# Editing an antibody Fv against a Blastocystis ubiquitin-like protein

A phenylalanine at the very end of the target chain marked the site studied on this ubiquitin-like protein from Blastocystis. The site also took in several strands and loops bearing both acidic and basic side chains. All structures were modelled, and every effect on binding came from calculation rather than experiment.

Target sequence: MDFVAKKETGEAKPEGEDTIVIRVCDSEGNNVHFRVKSNTKMKKVFKNYSSKMGRDQSYFRFMYDGRCIGQDDTPESLGMEDGDHIDCELEQVGGF

Starting Fv: VH: EVQLQQSGPELVQPGASVKISCKTSGYDFTYYLMHWVKQSHGKSLEWIGGIMPLYDKTSYKQSFKDKATLTVDKSSSTAYMELNSLTSEDSAVYYCATGMLKYWGQGTLVTVSA VL: DILLTQSPAILSVSPGERVSFSCRASQSVSIKLHWFQQRINGSPRLLIEYASSLKSGIPSRFSGSGSGTDFTLTINSVESEDIADYYCQQTLSTPTTFGSGTKLEIK

Co-folded model of the target and the binder:
């Protein structure tokens, strides 16, 4: 399970594994990339992102296509595709 | 098929209030932000505010905090915006929109008569 | 609030011409800049998300580019159905804001 940001090299995916890149865009203009499997629970992305930003996860709200993302959602359950964006907003301002 | 169906046109007198409805279908209403947008005749779009039905949480543009009130009824998948103390400056088309503004209602014309 | 300045206010072109719409932000919005079309008496229609991501169902003659403060929407061969107002929107900072719009006219 790979949550490390990667440069795309144009290489074929590893045999026997489907992963997608998701892009977390925050309110400060940062754009952090994660490579995940389609069944990765989003709480893992939120934990890694929040740790990278030095904040508790409750400080943020994560949105996909205008939808609030739950901790047990997956890229598959959300219908995400490779290169899709997630918006990360500050919870303290009402999430908008 | 996602649909946002707004209530019909309103002709109201100054000082009155109006409550615009936005009935939704075809998606999971509870999990998506609902936005409200004002468009005065011949002018650009202005964000009024939004509501997250999941938590019943609202955010407003500062200029609309004393003008608009956003609510939802989760059981009927319907969002509402109430505008109070209407003046001629409030005459506009009002839209609801969701899904990062991919889906829009048809608009509700509010006309405040002199 | 982030001001989005669209120029020109009116574009008048012939069918088949390439046209570009400019949107400039008063401060960086990274790639959180989106483009809408609004035909007369219609609701806004989302064309482009995140500066350059073409929405499903939008004709491929539309494209977007830019990041930071300067953004461009391009129609590579204008058709009569493209007569509309075009707006940019930023979603980096609350409140989300829209540009003043550019009206596309066909000669």
């Amino acid at each position: 399970m790979d949550f490390v940001a990667k440069k795309e090299t144009g290489e074929a995916k590893p045999e026997g594994e489907d992963t997608i890149v998701i892009r977390v865009c925050d309110s400060e203009g940062n754009n952090v990339h994660f490579r995940v499997k389609s069944n990765t629970k989003m709480k893992k992305v939120f934990k890694n992102y929040s740790s990278k930003m030095g904040r508790d996860q409750s400080y943020f709200r994560f949105m996909y296509d205008g939808r609030c993302i739950g901790q047990d959602d997956t890229p598959e359950s959300l219908g995400m595709e490779d290169g899709d964006h997630i918006d990360c907003e500050l919870e303290q301002v009402g999430g908008f | 098929e996602v649909q946002l169906q707004q209530s019909g046109p309103e002709l109201v007198q100054p000082g009155a209030s109006v409550k615009i409805s936005c009935k939704t279908s075809g998606y999971d209403f509870t999990y998506y932000l609902m936005h409200w947008v004002k468009q005065s005749h011949g002018k650009s779009l202005e964000w009024i505010g939004g509501i997250m039905p999941l938590y019943d949480k609202t955010s407003y543009k500062q200029s609309f905090k004393d003008k608009a009130t956003l609510t939802v009824d989760k059981s009927s998948s319907t969002a509402y915006m109430e505008l109070n103390s209407l003046t001629s400056e409030d005459s506009a088309v009002y839209y609801c929109a969701t899904g990062m503004l991919k889906y829009w209602g048809q608009g509700t014309l509010v006309t405040v008569s002199a | 609030d982030i001001l989005l300045t669209q120029s020109p206010a009116i574009l008048s072109v012939s069918p088949g011409e390439r046209v570009s719409f400019s949107c400039r932000a008063s401060q960086s919005v990274s790639i959180k800049l989106h483009w809408f079309q609004q035909r007369i008496n219609g609701s806004p229609r989302l064309l482009i998300e995140y500066a350059s991501s073409l929405k499903s169902g939008i004709p491929s003659r539309f494209s977007g580019s830019g990041s930071g403060t300067d953004f461009t929407l391009t129609i590579n061969s204008v058709e009569s159905e493209d007569i509309a107002d075009y707006y940019c929107q930023q979603t980096l900072s609350t409140p989300t804001t829209f540009g003043s719009g550019t009206k596309l006219e066909i000669k």

Numbering is sequential along each chain and follows no antibody scheme. In the starting model, heavy-chain L33, W47 and S59 surrounded the terminal target residue F96, while CDR-H1 lay along the target loop from G66 to C68. The light chain met target C25, S27, G29, H85, D87 and E89. Each step edited the parent sequence, the best design up to that point, and only an improvement replaced it.

Step 1. With light-chain I31L and T94E, computed binding went down sharply. In CDR-L1, I31 had grazed target C25, N31 and H85. In CDR-L3, T94 had rested against target F96 and hydrogen-bonded to its backbone. The variant could not be placed reliably. A glutamate may have been repelled by the target's terminal carboxylate, but the two edits were not separated.

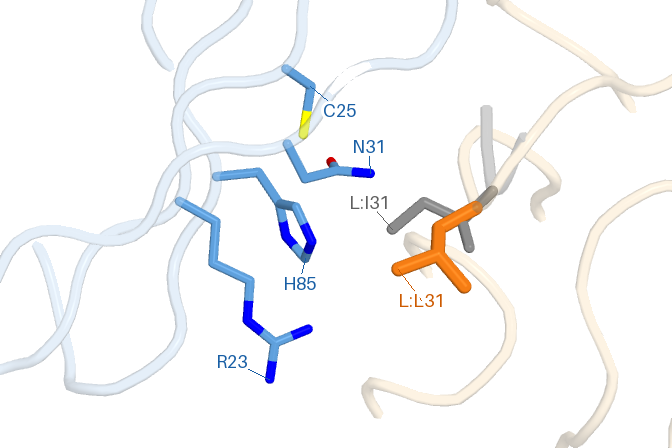
Light-chain I31L is shown near target R23, C25, N31 and H85, with the old side chain gray, the new one orange and target residues blue. In every panel, a dashed line is a polar contact in that particular model; the text follows the consensus of the predictions, so the two can differ.

Step 2. Light-chain S30G was computed to be unfavorable. This CDR-L1 serine had touched target G29 and hydrogen-bonded to its backbone, and the variant gave no dependable pose. Removing the hydroxyl probably cost the loop an anchor.

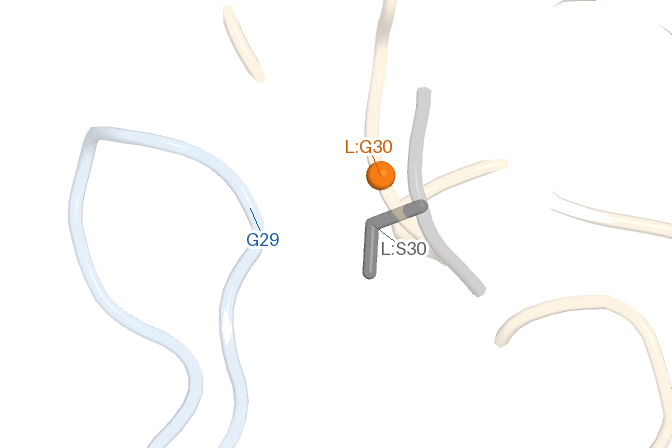
Light-chain S30G is shown beside target G29.

Step 3. Light-chain Y50S was predicted to diminish binding greatly. The CDR-L2 tyrosine had lain against target H85 and formed a hydrogen bond with target D87. The variant's placement was uncertain. Serine retained a hydroxyl but presumably lacked the ring's reach and packing surface.

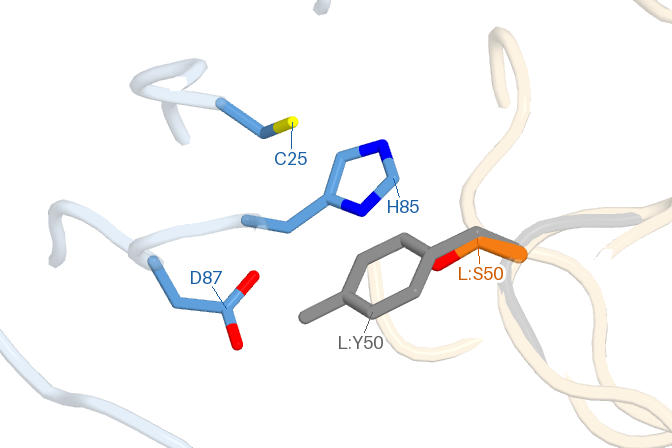
Light-chain Y50S is overlaid on the parent's pose, with target C25, H85 and D87.

Step 4. Computed binding went down steeply with light-chain I31A. The isoleucine had made only glancing contact with target C25, N31 and H85, yet the variant yielded no reliable complex. Such light contacts did not explain the loss, although bulk here may have helped to shape CDR-L1.

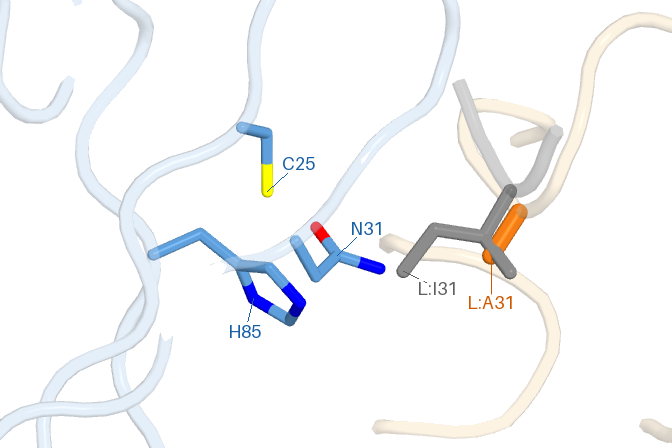
Light-chain I31A is shown with target C25, N31 and H85.

Step 5. Heavy-chain Y32V was computed to be favorable and entered the parent sequence. The CDR-H1 tyrosine had contacted target G66 and R67, and valine kept the R67 contact. Heavy-chain D28 gained a salt bridge with target R67, while heavy-chain L54 lost its contact with target C68. The smaller side chain may have given the charged pair room to meet.

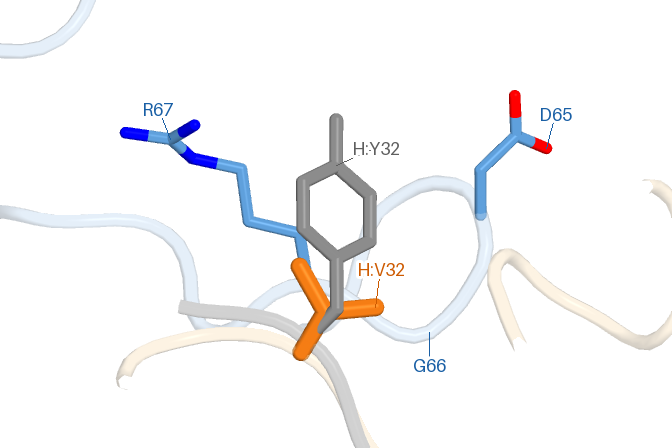
Heavy-chain Y32V is shown with target D65, G66 and R67.

Step 6. Together, heavy-chain Y55I and light-chain Y50R were computed to be strongly unfavorable. Heavy-chain Y55, in CDR-H2, had only brushed target R61, C68 and E91, whereas light-chain Y50 had packed against target C25, H85 and D87 and hydrogen-bonded to D87. No trustworthy pose emerged. Given step 3, loss of the light-chain ring was the likelier cause.

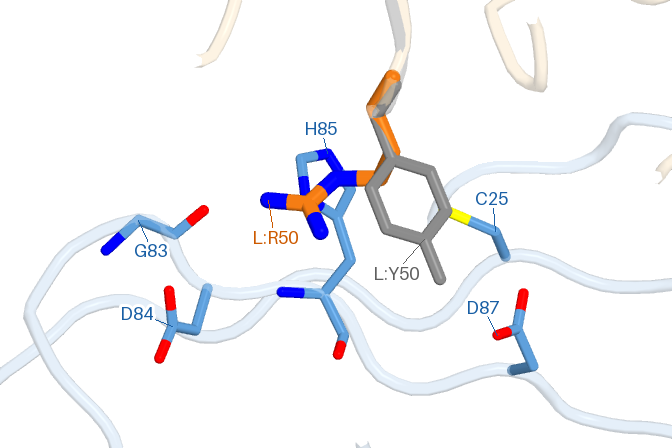
Light-chain Y50R is overlaid on the parent's pose, with target C25, G83, D84, H85 and D87.

Step 7. Heavy-chain Y31F with light-chain I31L was predicted to diminish binding. The CDR-H1 phenylalanine preserved tyrosine's packing against target R67 and its backbone hydrogen bond with target C68. The leucine only skimmed target N31, where isoleucine had packed in the current parent. That loosening may have mattered, even though light-chain T94 regained its contacts with target F96.

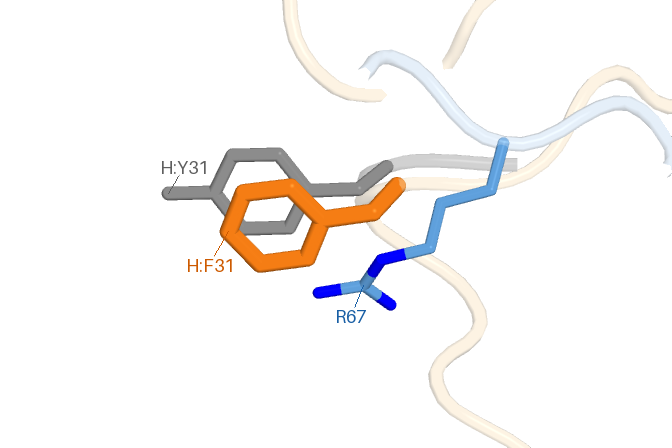
Heavy-chain Y31F is shown beside target R67.

Step 8. With heavy-chain K57E and M100R, computed binding went up, and both edits were carried forward. In CDR-H2, K57 had hydrogen-bonded to the backbone of target E91 and Q92 but sat near the like charge of target R61. Glutamate instead formed a salt bridge with R61 and touched target F96. In CDR-H3, arginine kept methionine's contact with target D65 and added a salt bridge to target D87. Both edits matched charges better, so either could have contributed.

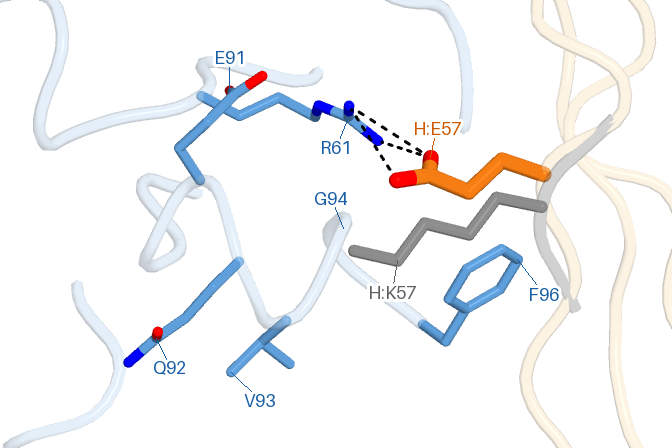
Heavy-chain K57E is shown with target R61, E91, Q92, V93, G94 and F96.

Step 9. Heavy-chain K102G and light-chain S30D were jointly computed to be unfavorable. Position 102 in CDR-H3 made no lasting target contact before or after. The aspartate stayed against target G29 but lacked serine's hydrogen bond, a plausible cause in view of step 2. Heavy-chain V32 also lost contact with target G66, as did light-chain Y50 with target C25.

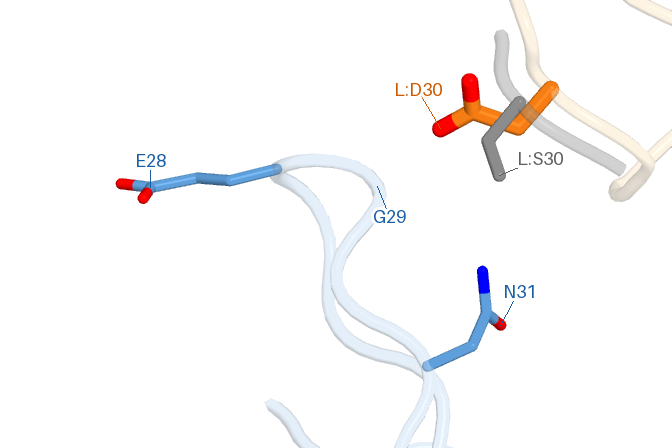
Light-chain S30D is shown with target E28, G29 and N31.

Step 10. Heavy-chain Y31R and Y55F were predicted to boost binding and joined the parent sequence. Arginine retained the contacts with target R67 and C68, though it brought a like charge near R67. Phenylalanine lay against target R61 as tyrosine had. Light-chain T94 gained a hydrogen bond to the backbone of target F96, while heavy-chain E57 lost its F96 contact. These mixed changes offered no clear explanation.

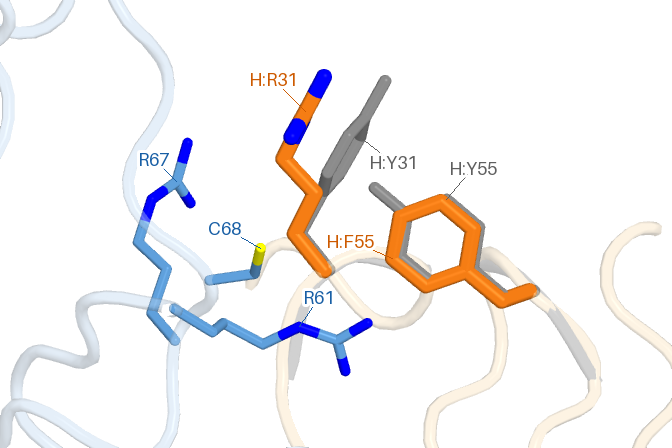
Heavy-chain Y31R and Y55F are shown with target R61, R67 and C68.

Step 11. Heavy-chain L33Q with light-chain I31M left computed binding essentially unchanged, and neither was kept. Like leucine, the CDR-H1 glutamine contacted target M63 and F96 and made a backbone hydrogen bond with target G66. Methionine, like isoleucine, touched the target only lightly. New heavy-chain packing against target F96 and C68 may have offset two light-chain losses, the K32 salt bridge to target E89 and the Y50 contact with target C25.

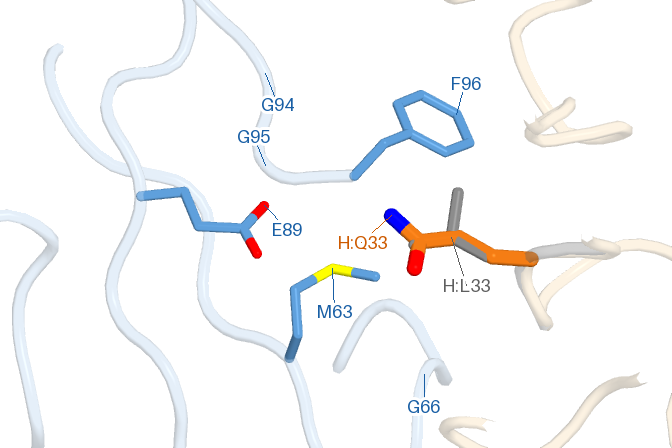
Heavy-chain L33Q is shown with target M63, G66, E89, G94, G95 and F96.

Step 12. After heavy-chain T58I and light-chain K32Y, computed binding went down by a wide margin. Position 58 in CDR-H2 gave up only a marginal contact with target F96. The CDR-L1 tyrosine still met target C25 and added packing and a hydrogen bond at target D26, but lysine's salt bridges to target D87 and E89 were gone. Light-chain S30 and Y50 also parted from target G29 and C25, respectively. Losing the positive charge beside two acids was probably the main cost.

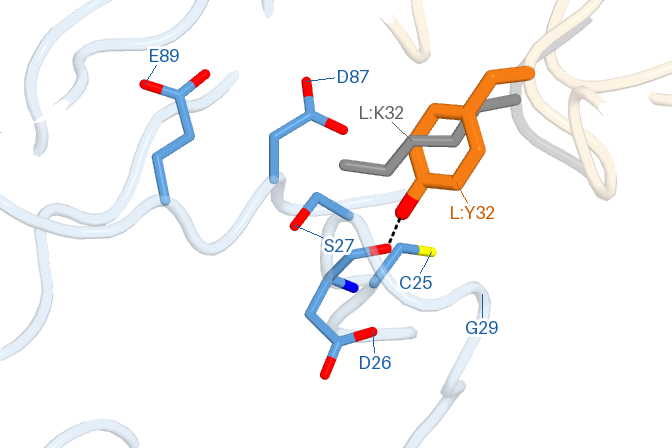
Light-chain K32Y is shown with target C25, D26, S27, G29, D87 and E89.

Step 13. Heavy-chain R31N and I51T were computed to be favorable, and both were retained. Asparagine removed the like charge near target R67 and kept the backbone hydrogen bond with target C68, adding packing and a second hydrogen bond there. Heavy-chain F55 also reached C68. Position 51 in CDR-H2 merely grazed target F96 in both forms, so R31N was the likelier contributor, though it was not tested alone.

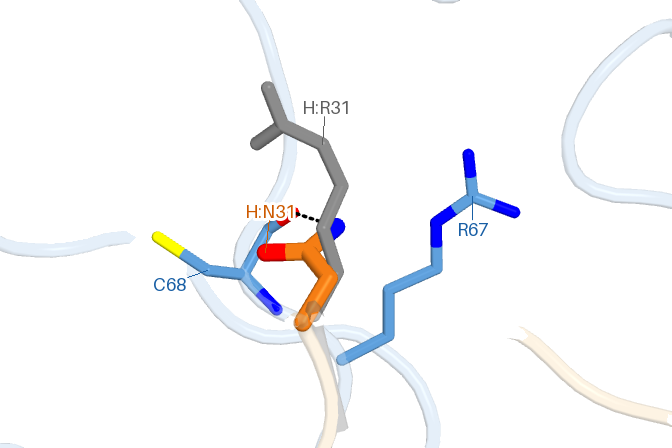
Heavy-chain R31N is shown with target R67 and C68.

Step 14. Heavy-chain R100G with light-chain S30T was predicted to diminish binding. Glycine kept the backbone hydrogen bond with target D65 but gave up arginine's packing and its salt bridges to target D65 and D87. Threonine touched target G29 without reproducing serine's hydrogen bond, despite its hydroxyl. Heavy-chain M52 and light-chain I31 also lost packing against target C68 and N31, respectively. Either edit could have accounted for the decline.

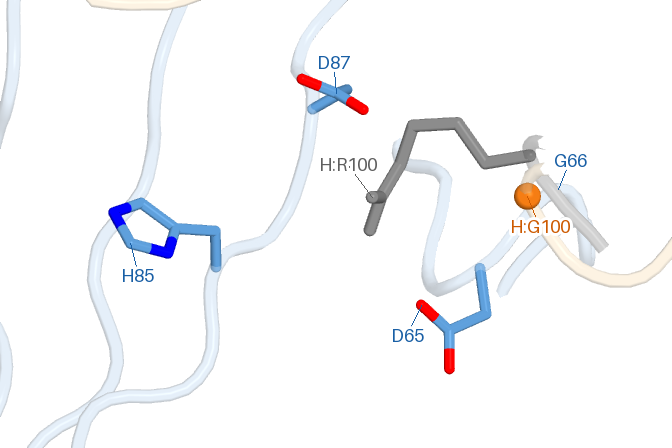
Heavy-chain R100G is shown with target D65, G66, H85 and D87.

Step 15. With heavy-chain T51S and light-chain L92W, computed binding went down. Heavy-chain position 51 remained at the fringe of target F96. In CDR-L3, tryptophan extended leucine's contact with target S27 to E28 and G29, but light-chain S30 lost its hold on G29 and light-chain I31 its packing against target N31. The large ring may have crowded CDR-L1 away.

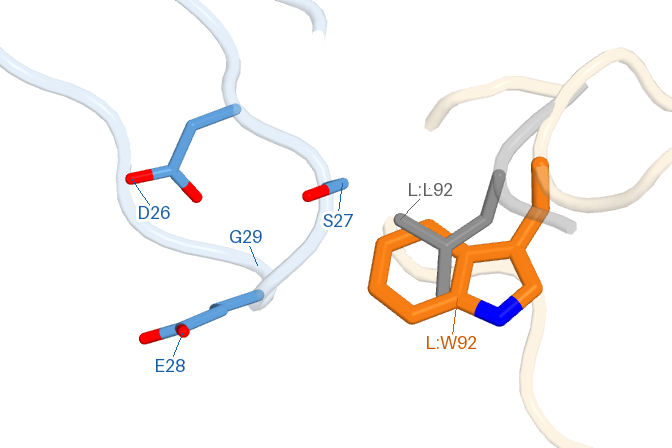
Light-chain L92W is shown with target D26, S27, E28 and G29.

The best design overall came from step 13, and its predicted binding was far better than that of the starting Fv. It carried heavy-chain Y31N, Y32V, I51T, Y55F, K57E and M100R, with the light chain unchanged, and its interface was modelled with confidence.

Final Fv: VH: EVQLQQSGPELVQPGASVKISCKTSGYDFTNVLMHWVKQSHGKSLEWIGGTMPLFDETSYKQSFKDKATLTVDKSSSTAYMELNSLTSEDSAVYYCATGRLKYWGQGTLVTVSA VL: DILLTQSPAILSVSPGERVSFSCRASQSVSIKLHWFQQRINGSPRLLIEYASSLKSGIPSRFSGSGSGTDFTLTINSVESEDIADYYCQQTLSTPTTFGSGTKLEIK

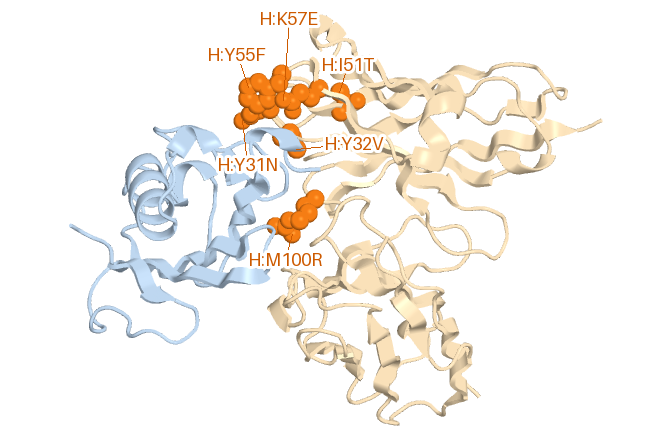
The whole final complex is shown with the target pale blue, the binder pale orange and the side chains that differ from the start as orange spheres.

The predictions favored a binder that complemented the target's charges: heavy-chain E57 opposite target R61, heavy-chain R100 at target D65 and D87, and light-chain K32 at target D87 and E89. Along the target loop from G66 to C68, they favored a neutral hydrogen-bonding residue at heavy-chain position 31 and a compact hydrophobic one at position 32, with heavy-chain F55 spanning target R61 and C68. Heavy-chain L33, W47 and S59 cradled target F96. On the light chain, the preferred residues were a serine at position 30 bonded to target G29, a bulky aliphatic side chain such as isoleucine at 31, and a tyrosine at 50 against target H85 and D87. Many of these preferences rested on paired edits. The predictions argued against removing the salt bridges, replacing light-chain S30 or Y50, shrinking light-chain I31, or placing a large ring at light-chain position 92.